Interviewer: Which surface of the target does this binder cover? The target is an RloB domain-containing protein from Spirochaetia, possibly just one domain of it, and the design is an 83-residue minibinder.

Target sequence: MRMDSMGKGRHSSPARKMKPMILVFCEGDTEDVYVNLLKTRYRIPMKIVSKITGQRISPALIMRHIKNERLNGNDTIHTFLLYDLDVDGISEKIQRCQGIMICCNPCTEQWFLLHEKEQYAFLTTEACIQTLKKEPGWEDYKKGSLSETQKQRLWEHREQACARAKTLTDFENPSAPLYHLIGLRSMQATEV

Starting binder sequence: MSARLSLEDFYPLQYRIALATARALGLPEDPEEVETVPGDEDDLLVEFRFGDVDINVFAENSENPAAPPRVEVIVIVRPTEEQ

Computed backbone of the complex, before any changes:
């Protein structure tokens, strides 16, 4: 009887314990680029990974990705969902997915704006982007990319942005509740 | 014209795939548990437990409605416990 452990891959010794993973599902490039900034800057005993899942998020799609990461040996996964809430019905759909919602209303650029100023009024997605581009250092901003100056400002002001975001009602316009990710105890344990 | 399948079409296909896979692996004839993770109208994940082996079948329509659906099968074999 063949009961070899072809699927185990760990015959020589107990498998090494993988670092816990922070897995952020991103709607598109804008979110992905921001999460990669966090990955580059944080020095913590956790992996920060972004995956672009596109506009057709569903509970099944998210669970499929989580299970694939488990097959890669990642036993402890903290899952976050970073989507724009500028589409009718999308919030209810995302709520059924595995993971903590850190979705921005109307869009991720509201989160970027909170790094620069208090922005508490309703904005459409287009107005939010245009307002961001009026801020010094953001004039050349475009979706899906961040200049080195923009990355540095997002890094330096992230705690102030969290404080501003906490004054807003999650998932209403405006909101950007990324303090649920940045404020995690494990993200803060090794910082000075 | 459209190659899209409904969830009612996906589930029997996923069930047949899981049973065929289990049969090929010499697993019990029937799963101990079957759980559905609902997606939207375009995808479905079904999880099948056969003792120490899970067979998970994910099916999804393409964003291009003329393209055929995709099915992914993931087999998870849990290690034998040591004495």
């Amino acid at each position: 009887m063949r009961m070899d452990s072809m699927g185990k891959g760990r015959h020589s010794s107990p498998a090494r314990k993988m670092k816990p993973m922070i897995l952020v599902f991103c709607e598109g490039d804008t979110e992905d680029v921001y999460v990669n900034l966090l990955k580059t800057r944080y020095r913590i005993p956790m992996k920060i990974v972004s995956k672009i899942t596109g506009q057709r998020i569903s509970p099944a799609l998210i669970m499929r990705h989580i299970k694939n990461e488990r097959l890669n040996g990642n036993d402890t996964i903290h899952t976050f969902l970073l989507y724009d809430l500028d589409v009718d019905g999308i919030s209810e759909k995302i709520q059924r997915c595995q993971g903590i919602m850190i979705c921005c209303n109307p869009c991720t650029e509201q989160w970027f704006l909170l790094h620069e100023k208090e922005q508490y009024a309703f904005l459409t997605t287009e107005a939010c982007i245009q307002t961001l581009k009026k801020e010094p250092g953001w004039e050349d901003y475009k979706k899906g990319s961040l200049s080195e100056t923009q990355k540095q400002r997002l890094w330096e002001h992230r705690e102030q942005a969290c404080a501003r975001a906490k004054t807003l009602t999650d998932f209403e316009n405006p909101s950007a509740p990324l303090y649920h990710l940045i404020g995690l105890r494990s993200m803060q344990a090794t910082e000075v | 014209m459209s190659a899209r399948l409904s969830l009612e079409d996906f589930y029997p296909l996923q069930y047949r795939i899981a049973l065929a896979t289990a049969r090929a692996l010499g697993l019990p004839e029937d799963p101990e548990e079957v759980e559905t993770v609902p997606g939207d109208e375009d995808d479905l994940l079904v999880e099948f437990r056969f003792g120490d082996v899970d067979i998970n079948v994910f099916a999804e329509n393409s964003e291009n409605p003329a393209a055929p659906p995709r099915v992914e099968v993931i087999v998870i074999v849990r290690p034998t416990e040591e004495q």

Designer: It covers a mostly helical face, where the target's Ala60, Met63 and Leu71 lie among the positively charged Arg56, Arg64, Lys67, Lys93 and Arg96. The binder lays four strands across it. Every structure and outcome here is computed, and none is confirmed by experiment. Each trial makes one or two swaps in the template, meaning the best design so far.

Interviewer: Would I regret ordering the binder with proline in place of Asn56?

Designer: Not really; predicted binding is about unchanged. Neither residue has a steady target contact from this spot on strand 3, though the binder's Asp40 stops resting against the target's Lys93. Proline often disrupts strands but seems tolerated here. The template keeps asparagine.

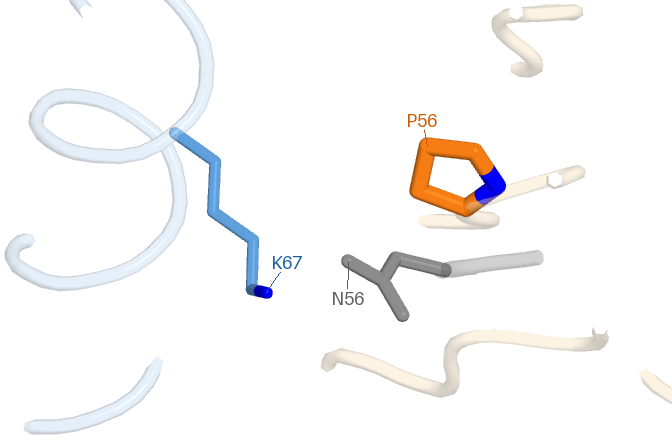
Proline (orange) in place of the binder's Asn56 (gray), with the target's Lys67 in blue. The close-ups each come from a single predicted structure, whose polar contacts are dashed; the text goes by what most predictions agree on, which may be fewer bonds.

Interviewer: Is binding preserved with glutamate in place of Leu45 and arginine in place of Glu47?

Designer: No, it is predicted to fall, so neither swap stays. On strand 2, Leu45 grazes the target's Ala60, Met63 and Arg64, while Glu47 forms a salt bridge with its Lys67. The variant cannot be placed reliably. Putting charge beside a partly nonpolar patch could hurt, as could facing lysine with arginine, but this trial cannot separate the two.

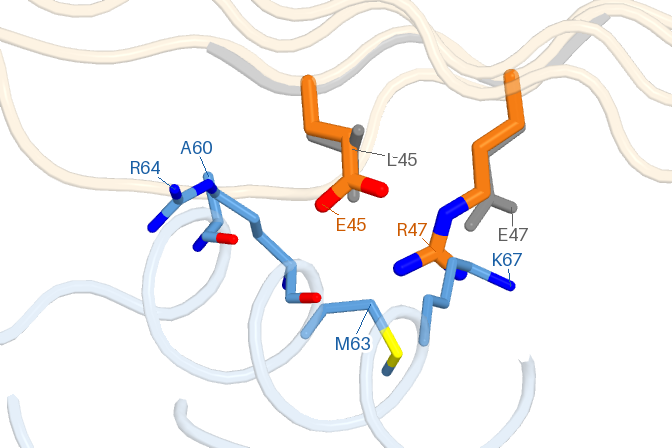
Glutamate in place of Leu45 and arginine in place of Glu47, overlaid on the template's pose beside the target's Ala60, Met63, Arg64 and Lys67.

Interviewer: Does the variant with arginine in place of Val37 retain less affinity than the template?

Designer: Yes, it is predicted to retain less. Val37, on strand 1, sits against the target's Met63, and with arginine the binding arrangement becomes uncertain. A long, charged side chain probably suits that greasy contact poorly. Valine stays.

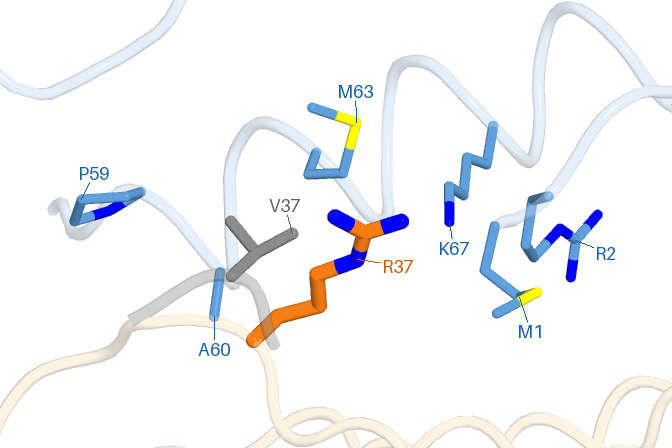
Arginine in place of Val37, with target residues including Pro59, Ala60, Met63 and Lys67.

Interviewer: Is threonine in place of Ile74 likely to hurt the interaction?

Designer: Yes, the prediction is that it hurts. Ile74, on strand 4, only brushes the target's Asn68 and Leu71, and the variant has no dependable placement. Threonine is smaller and more polar, so it may lose even that marginal contact. The swap is dropped.

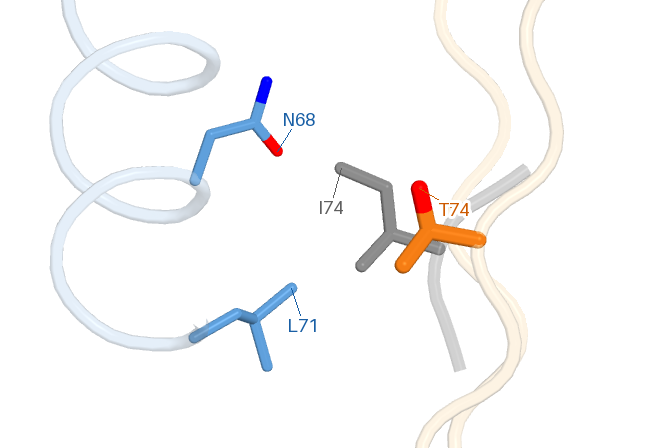
Threonine in place of Ile74, with the target's Asn68 and Leu71.

Interviewer: What is the expected effect of alanine in place of Pro12 together with phenylalanine in place of Leu45?

Designer: They are expected to enhance binding, and both enter the template. Where leucine hardly reaches, phenylalanine lies against the target's Ala60, Met63, Arg64 and Lys67, although the binder's Asp40 loses contact with the target's Ser58. Position 12, in helix 1, has no steady target contact either way. The ring plausibly helps by covering nonpolar side chains and the carbon stems of charged ones, but neither swap is tested alone.

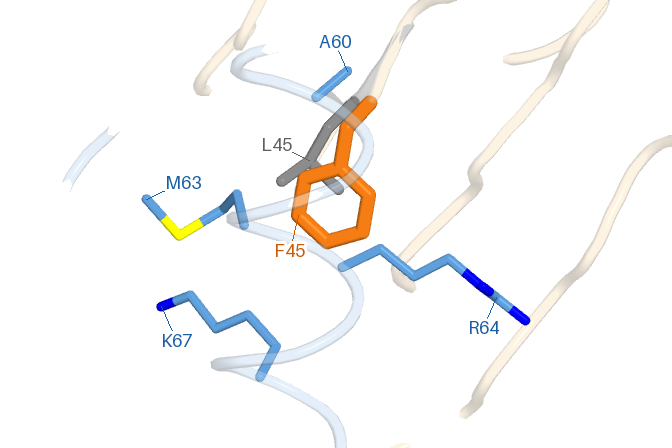
Phenylalanine in place of Leu45, with the target's Ala60, Met63, Arg64 and Lys67.

Interviewer: Is aspartate in place of Glu47 something I'd regret ordering?

Designer: Not really; modelled binding stays about level. The shorter acid no longer lies along the target's Lys67 but keeps the salt bridge, and the binder's Glu35 forms another with that lysine. Charge seems to matter more than length here. The template keeps glutamate.

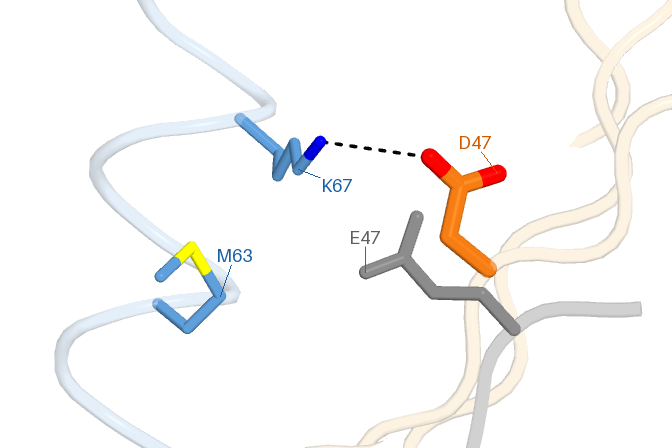
Aspartate in place of Glu47, with the target's Met63 and Lys67.

Interviewer: Is binding preserved with arginine in place of Ile76?

Designer: Preserved and greatly improved, by prediction, so arginine joins the template. Both side chains rest against the target's Leu71 from strand 4. The binder's Glu35 gains a salt bridge to the target's Lys67, but that also appears in the previous trial without benefit. These contacts don't explain so large a gain.

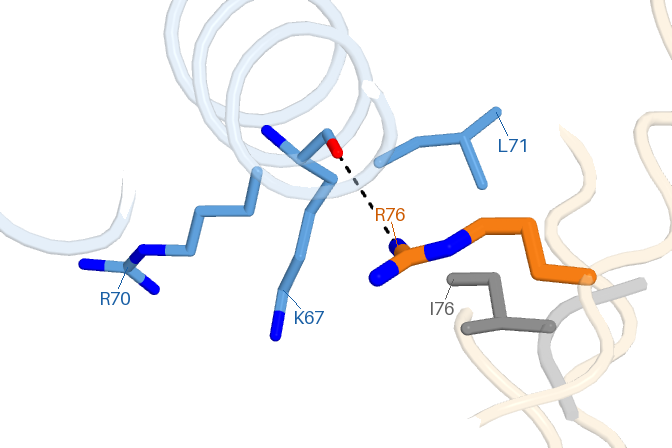
Arginine in place of Ile76, with the target's Lys67, Arg70 and Leu71.

Interviewer: Does the variant with lysine in place of Gly39 retain less affinity?

Designer: Yes, far less in the prediction, and glycine stays. The backbone of Gly39, on strand 1, hydrogen-bonds to the target's Arg96, while the variant finds no convincing fit. Lysine may crowd that close approach, and it brings positive charge toward an arginine.

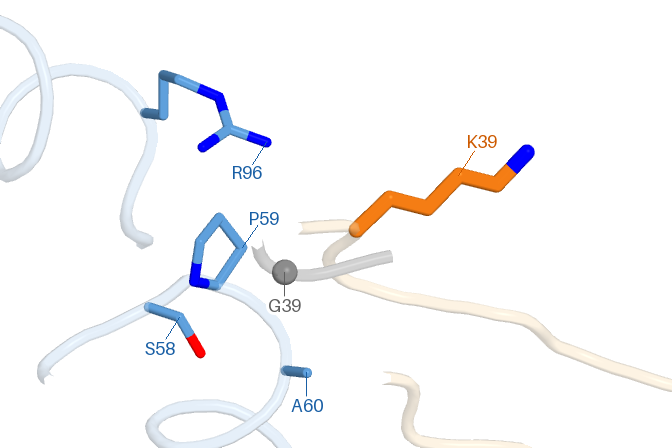
Lysine in place of Gly39, overlaid on the template's pose beside the target's Ser58, Pro59, Ala60 and Arg96.

Interviewer: Is arginine in place of Ile74 likely to hurt the interaction?

Designer: No, it is predicted to help, and it goes into the template. Isoleucine by now only skims the target's Asn68, whereas arginine settles against its Leu71. Taken with the threonine result, this suggests that the position rewards reach.

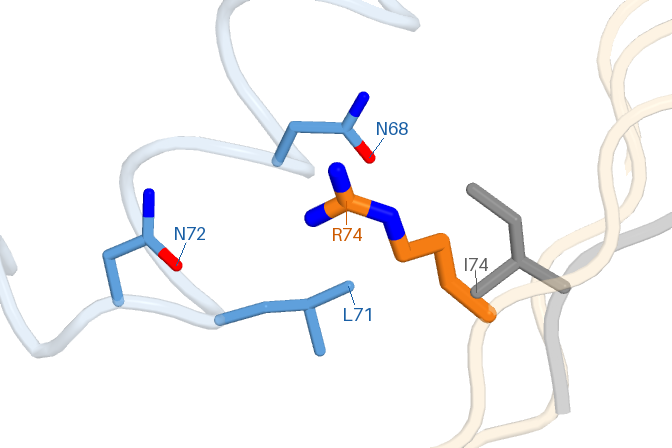
Arginine in place of Ile74, with the target's Asn68, Leu71 and Asn72.

Interviewer: In short, what should isoleucine in place of Arg76 do to binding?

Designer: It is expected to diminish it, so arginine stays. In the current template, Arg76 touches the target's Leu71, hydrogen-bonds to the backbone of its Arg70 and forms a salt bridge with its Asp75. Going back to isoleucine keeps only the Leu71 contact. The binder's Arg74 gains a hydrogen bond to the target's Asn68, apparently too little to replace what the charged tip provides.

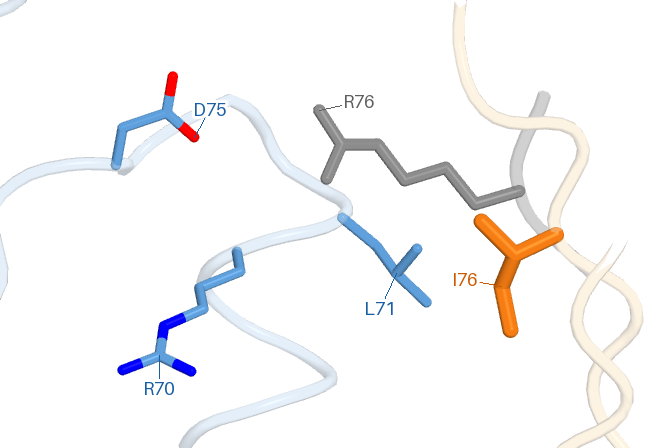
Isoleucine in place of Arg76, with the target's Arg70, Leu71 and Asp75.

Interviewer: Would I regret ordering arginine in place of both Glu8 and Leu44?

Designer: Probably; predicted binding gets worse, and neither is kept. Position 8, in helix 1, has no lasting target contact, and position 44, on strand 2, just grazes the target's Ala60 before and after. The contacts don't account for the loss. Added positive charge may be unwelcome near this basic surface, but neither swap can be singled out.

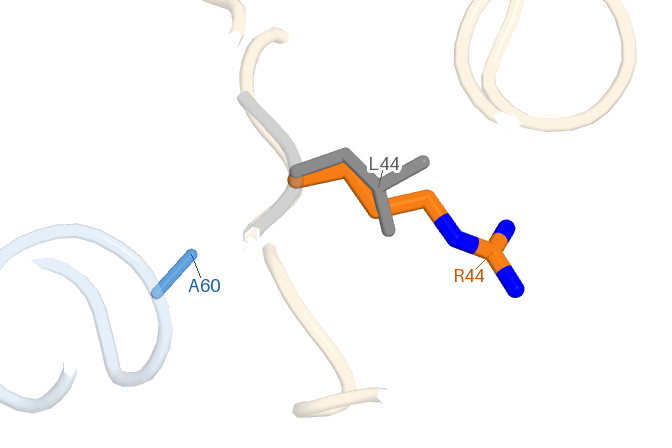
Arginine in place of Leu44, with the target's Ala60.

Interviewer: Is binding preserved with methionine in place of Arg74?

Designer: Yes, it is predicted to be essentially preserved. Methionine keeps the contact with the target's Leu71 and adds its Asn68, while the binder shifts and its Glu35 loses the bridge to the target's Lys67. A long neutral side chain doing as well again points to reach over charge. The template keeps arginine.

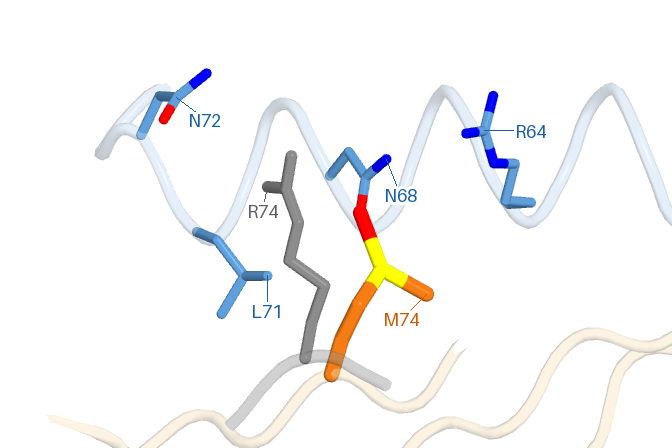
Methionine in place of Arg74, with the target's Arg64, Asn68, Leu71 and Asn72.

Interviewer: Does the variant with asparagine in place of Glu47 hold less affinity than the template?

Designer: Yes, its computed affinity is far lower, so glutamate stays. Glu47 lies along the target's Lys67 and pairs with its charge, while asparagine makes no stable contact. Since the similarly sized aspartate is tolerated in an earlier template, the missing negative charge is the likely cause.

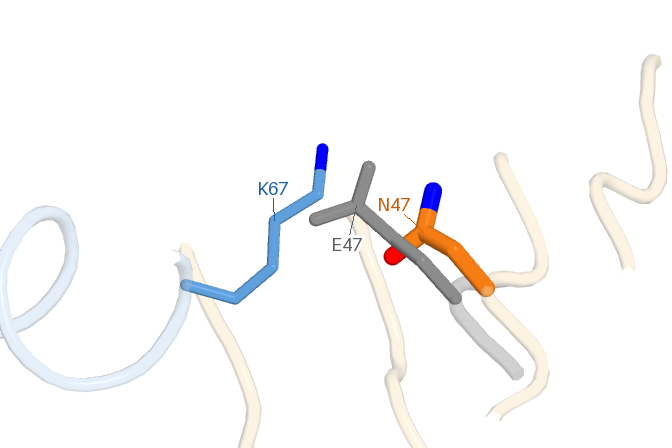
Asparagine in place of Glu47, with the target's Lys67.

Interviewer: Is alanine in place of Glu35 likely to hurt?

Designer: No, the modelled interaction stays about the same. This strand 1 position loses its salt bridge to the target's Lys67, and the binder's Glu47 no longer lies snugly against that lysine. The Glu35 bridge looks dispensable, perhaps because Glu47 still supplies an acid. The template is unchanged.

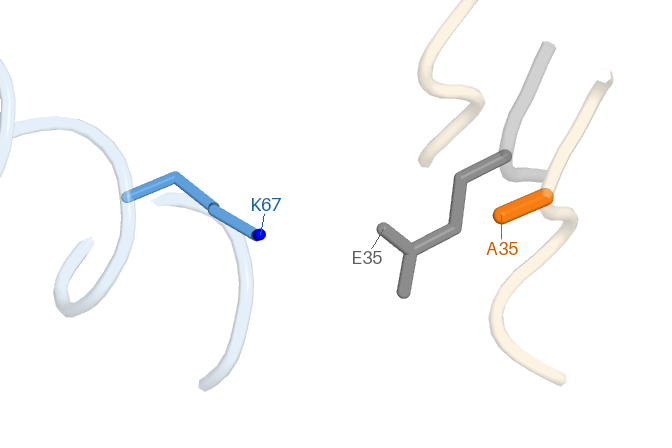
Alanine in place of Glu35, with the target's Lys67.

Interviewer: What is the expected effect of valine in place of Glu33?

Designer: It is expected to strengthen binding, and valine is carried forward. Neither residue steadily touches the target from this spot on strand 1. Elsewhere, the binder's Glu35 now meets the target's Met63, and the binder's Val37 and Asp43 meet the target's Ala60. Valine favors strands and may help the sheet settle, though that is an inference.

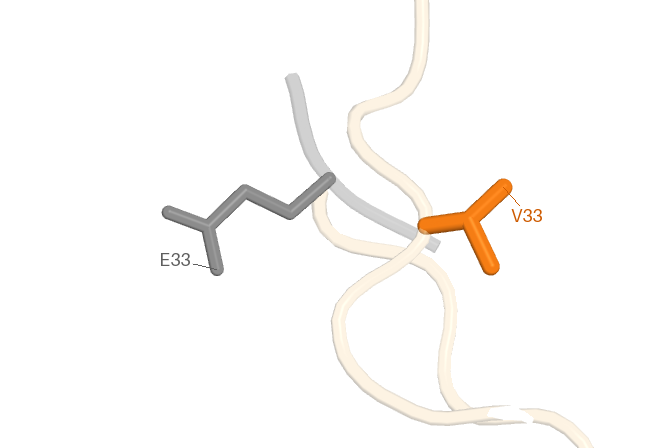
Valine in place of Glu33, with no target residue near enough to be drawn.

Interviewer: Is aspartate in place of Val37 a swap I'd regret ordering?

Designer: Probably; predicted binding gets much worse, and valine stays. Val37 now nestles against the target's Pro59, Ala60 and Met63, and the variant has no trustworthy placement. With both arginine and aspartate faring poorly, this patch seems to want a nonpolar partner, despite the positive charges around it.

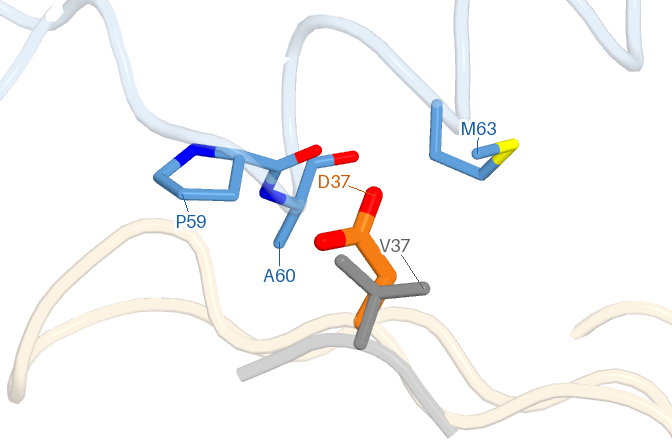
Aspartate in place of Val37, overlaid on the template's pose beside the target's Pro59, Ala60 and Met63.

Interviewer: Which design comes out best overall?

Designer: The one with alanine in place of Pro12, valine in place of Glu33, phenylalanine in place of Leu45, and arginine in place of both Ile74 and Ile76. It is predicted to bind far better than the start, and its interface is modelled with confidence.

Final binder sequence: MSARLSLEDFYALQYRIALATARALGLPEDPEVVETVPGDEDDLFVEFRFGDVDINVFAENSENPAAPPRVEVRVRVRPTEEQ

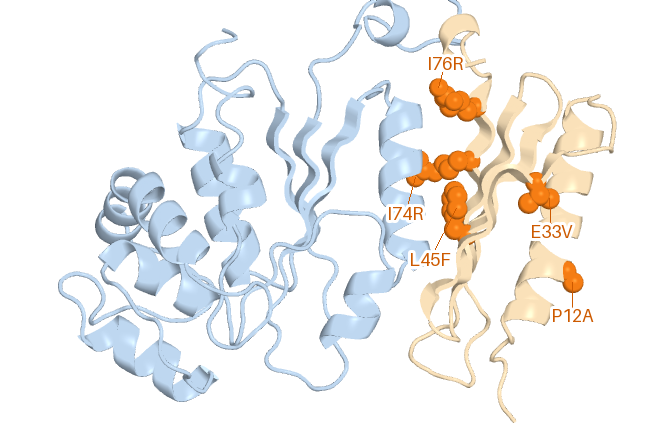
The whole final complex, with the target pale blue, the binder pale orange and the side chains that differ from the start as orange spheres.

Interviewer: So what does this target want from a binder?

Designer: The predictions favor a nonpolar center, with the binder's Val37, Phe45 and Phe58 covering the target helix around Ala60, Met63 and Arg64. Phe45 is tested only alongside Ala12, and Phe58 is never varied. Beside that center, they favor an acid at binder position 47 for the target's Lys67, and glycine at 39, whose backbone meets the target's Arg96. The binder's Asp40 pairs with the target's Lys93, its Glu60 and Glu63 with the target's Arg56, and its Glu72 with the target's Arg64, though no trial swaps those acids.

Near the target's Leu71, the predictions favor long side chains: arginine or methionine at binder position 74, and arginine at 76, although the latter's polar contacts come and go and are absent from the final model. Valine at 33 appears to help indirectly. They argue against either charge at 37, a bulky positive residue at 39, losing the acid at 47 and a short polar residue at 74, and, less certainly, against adding positive charge where it has no partner.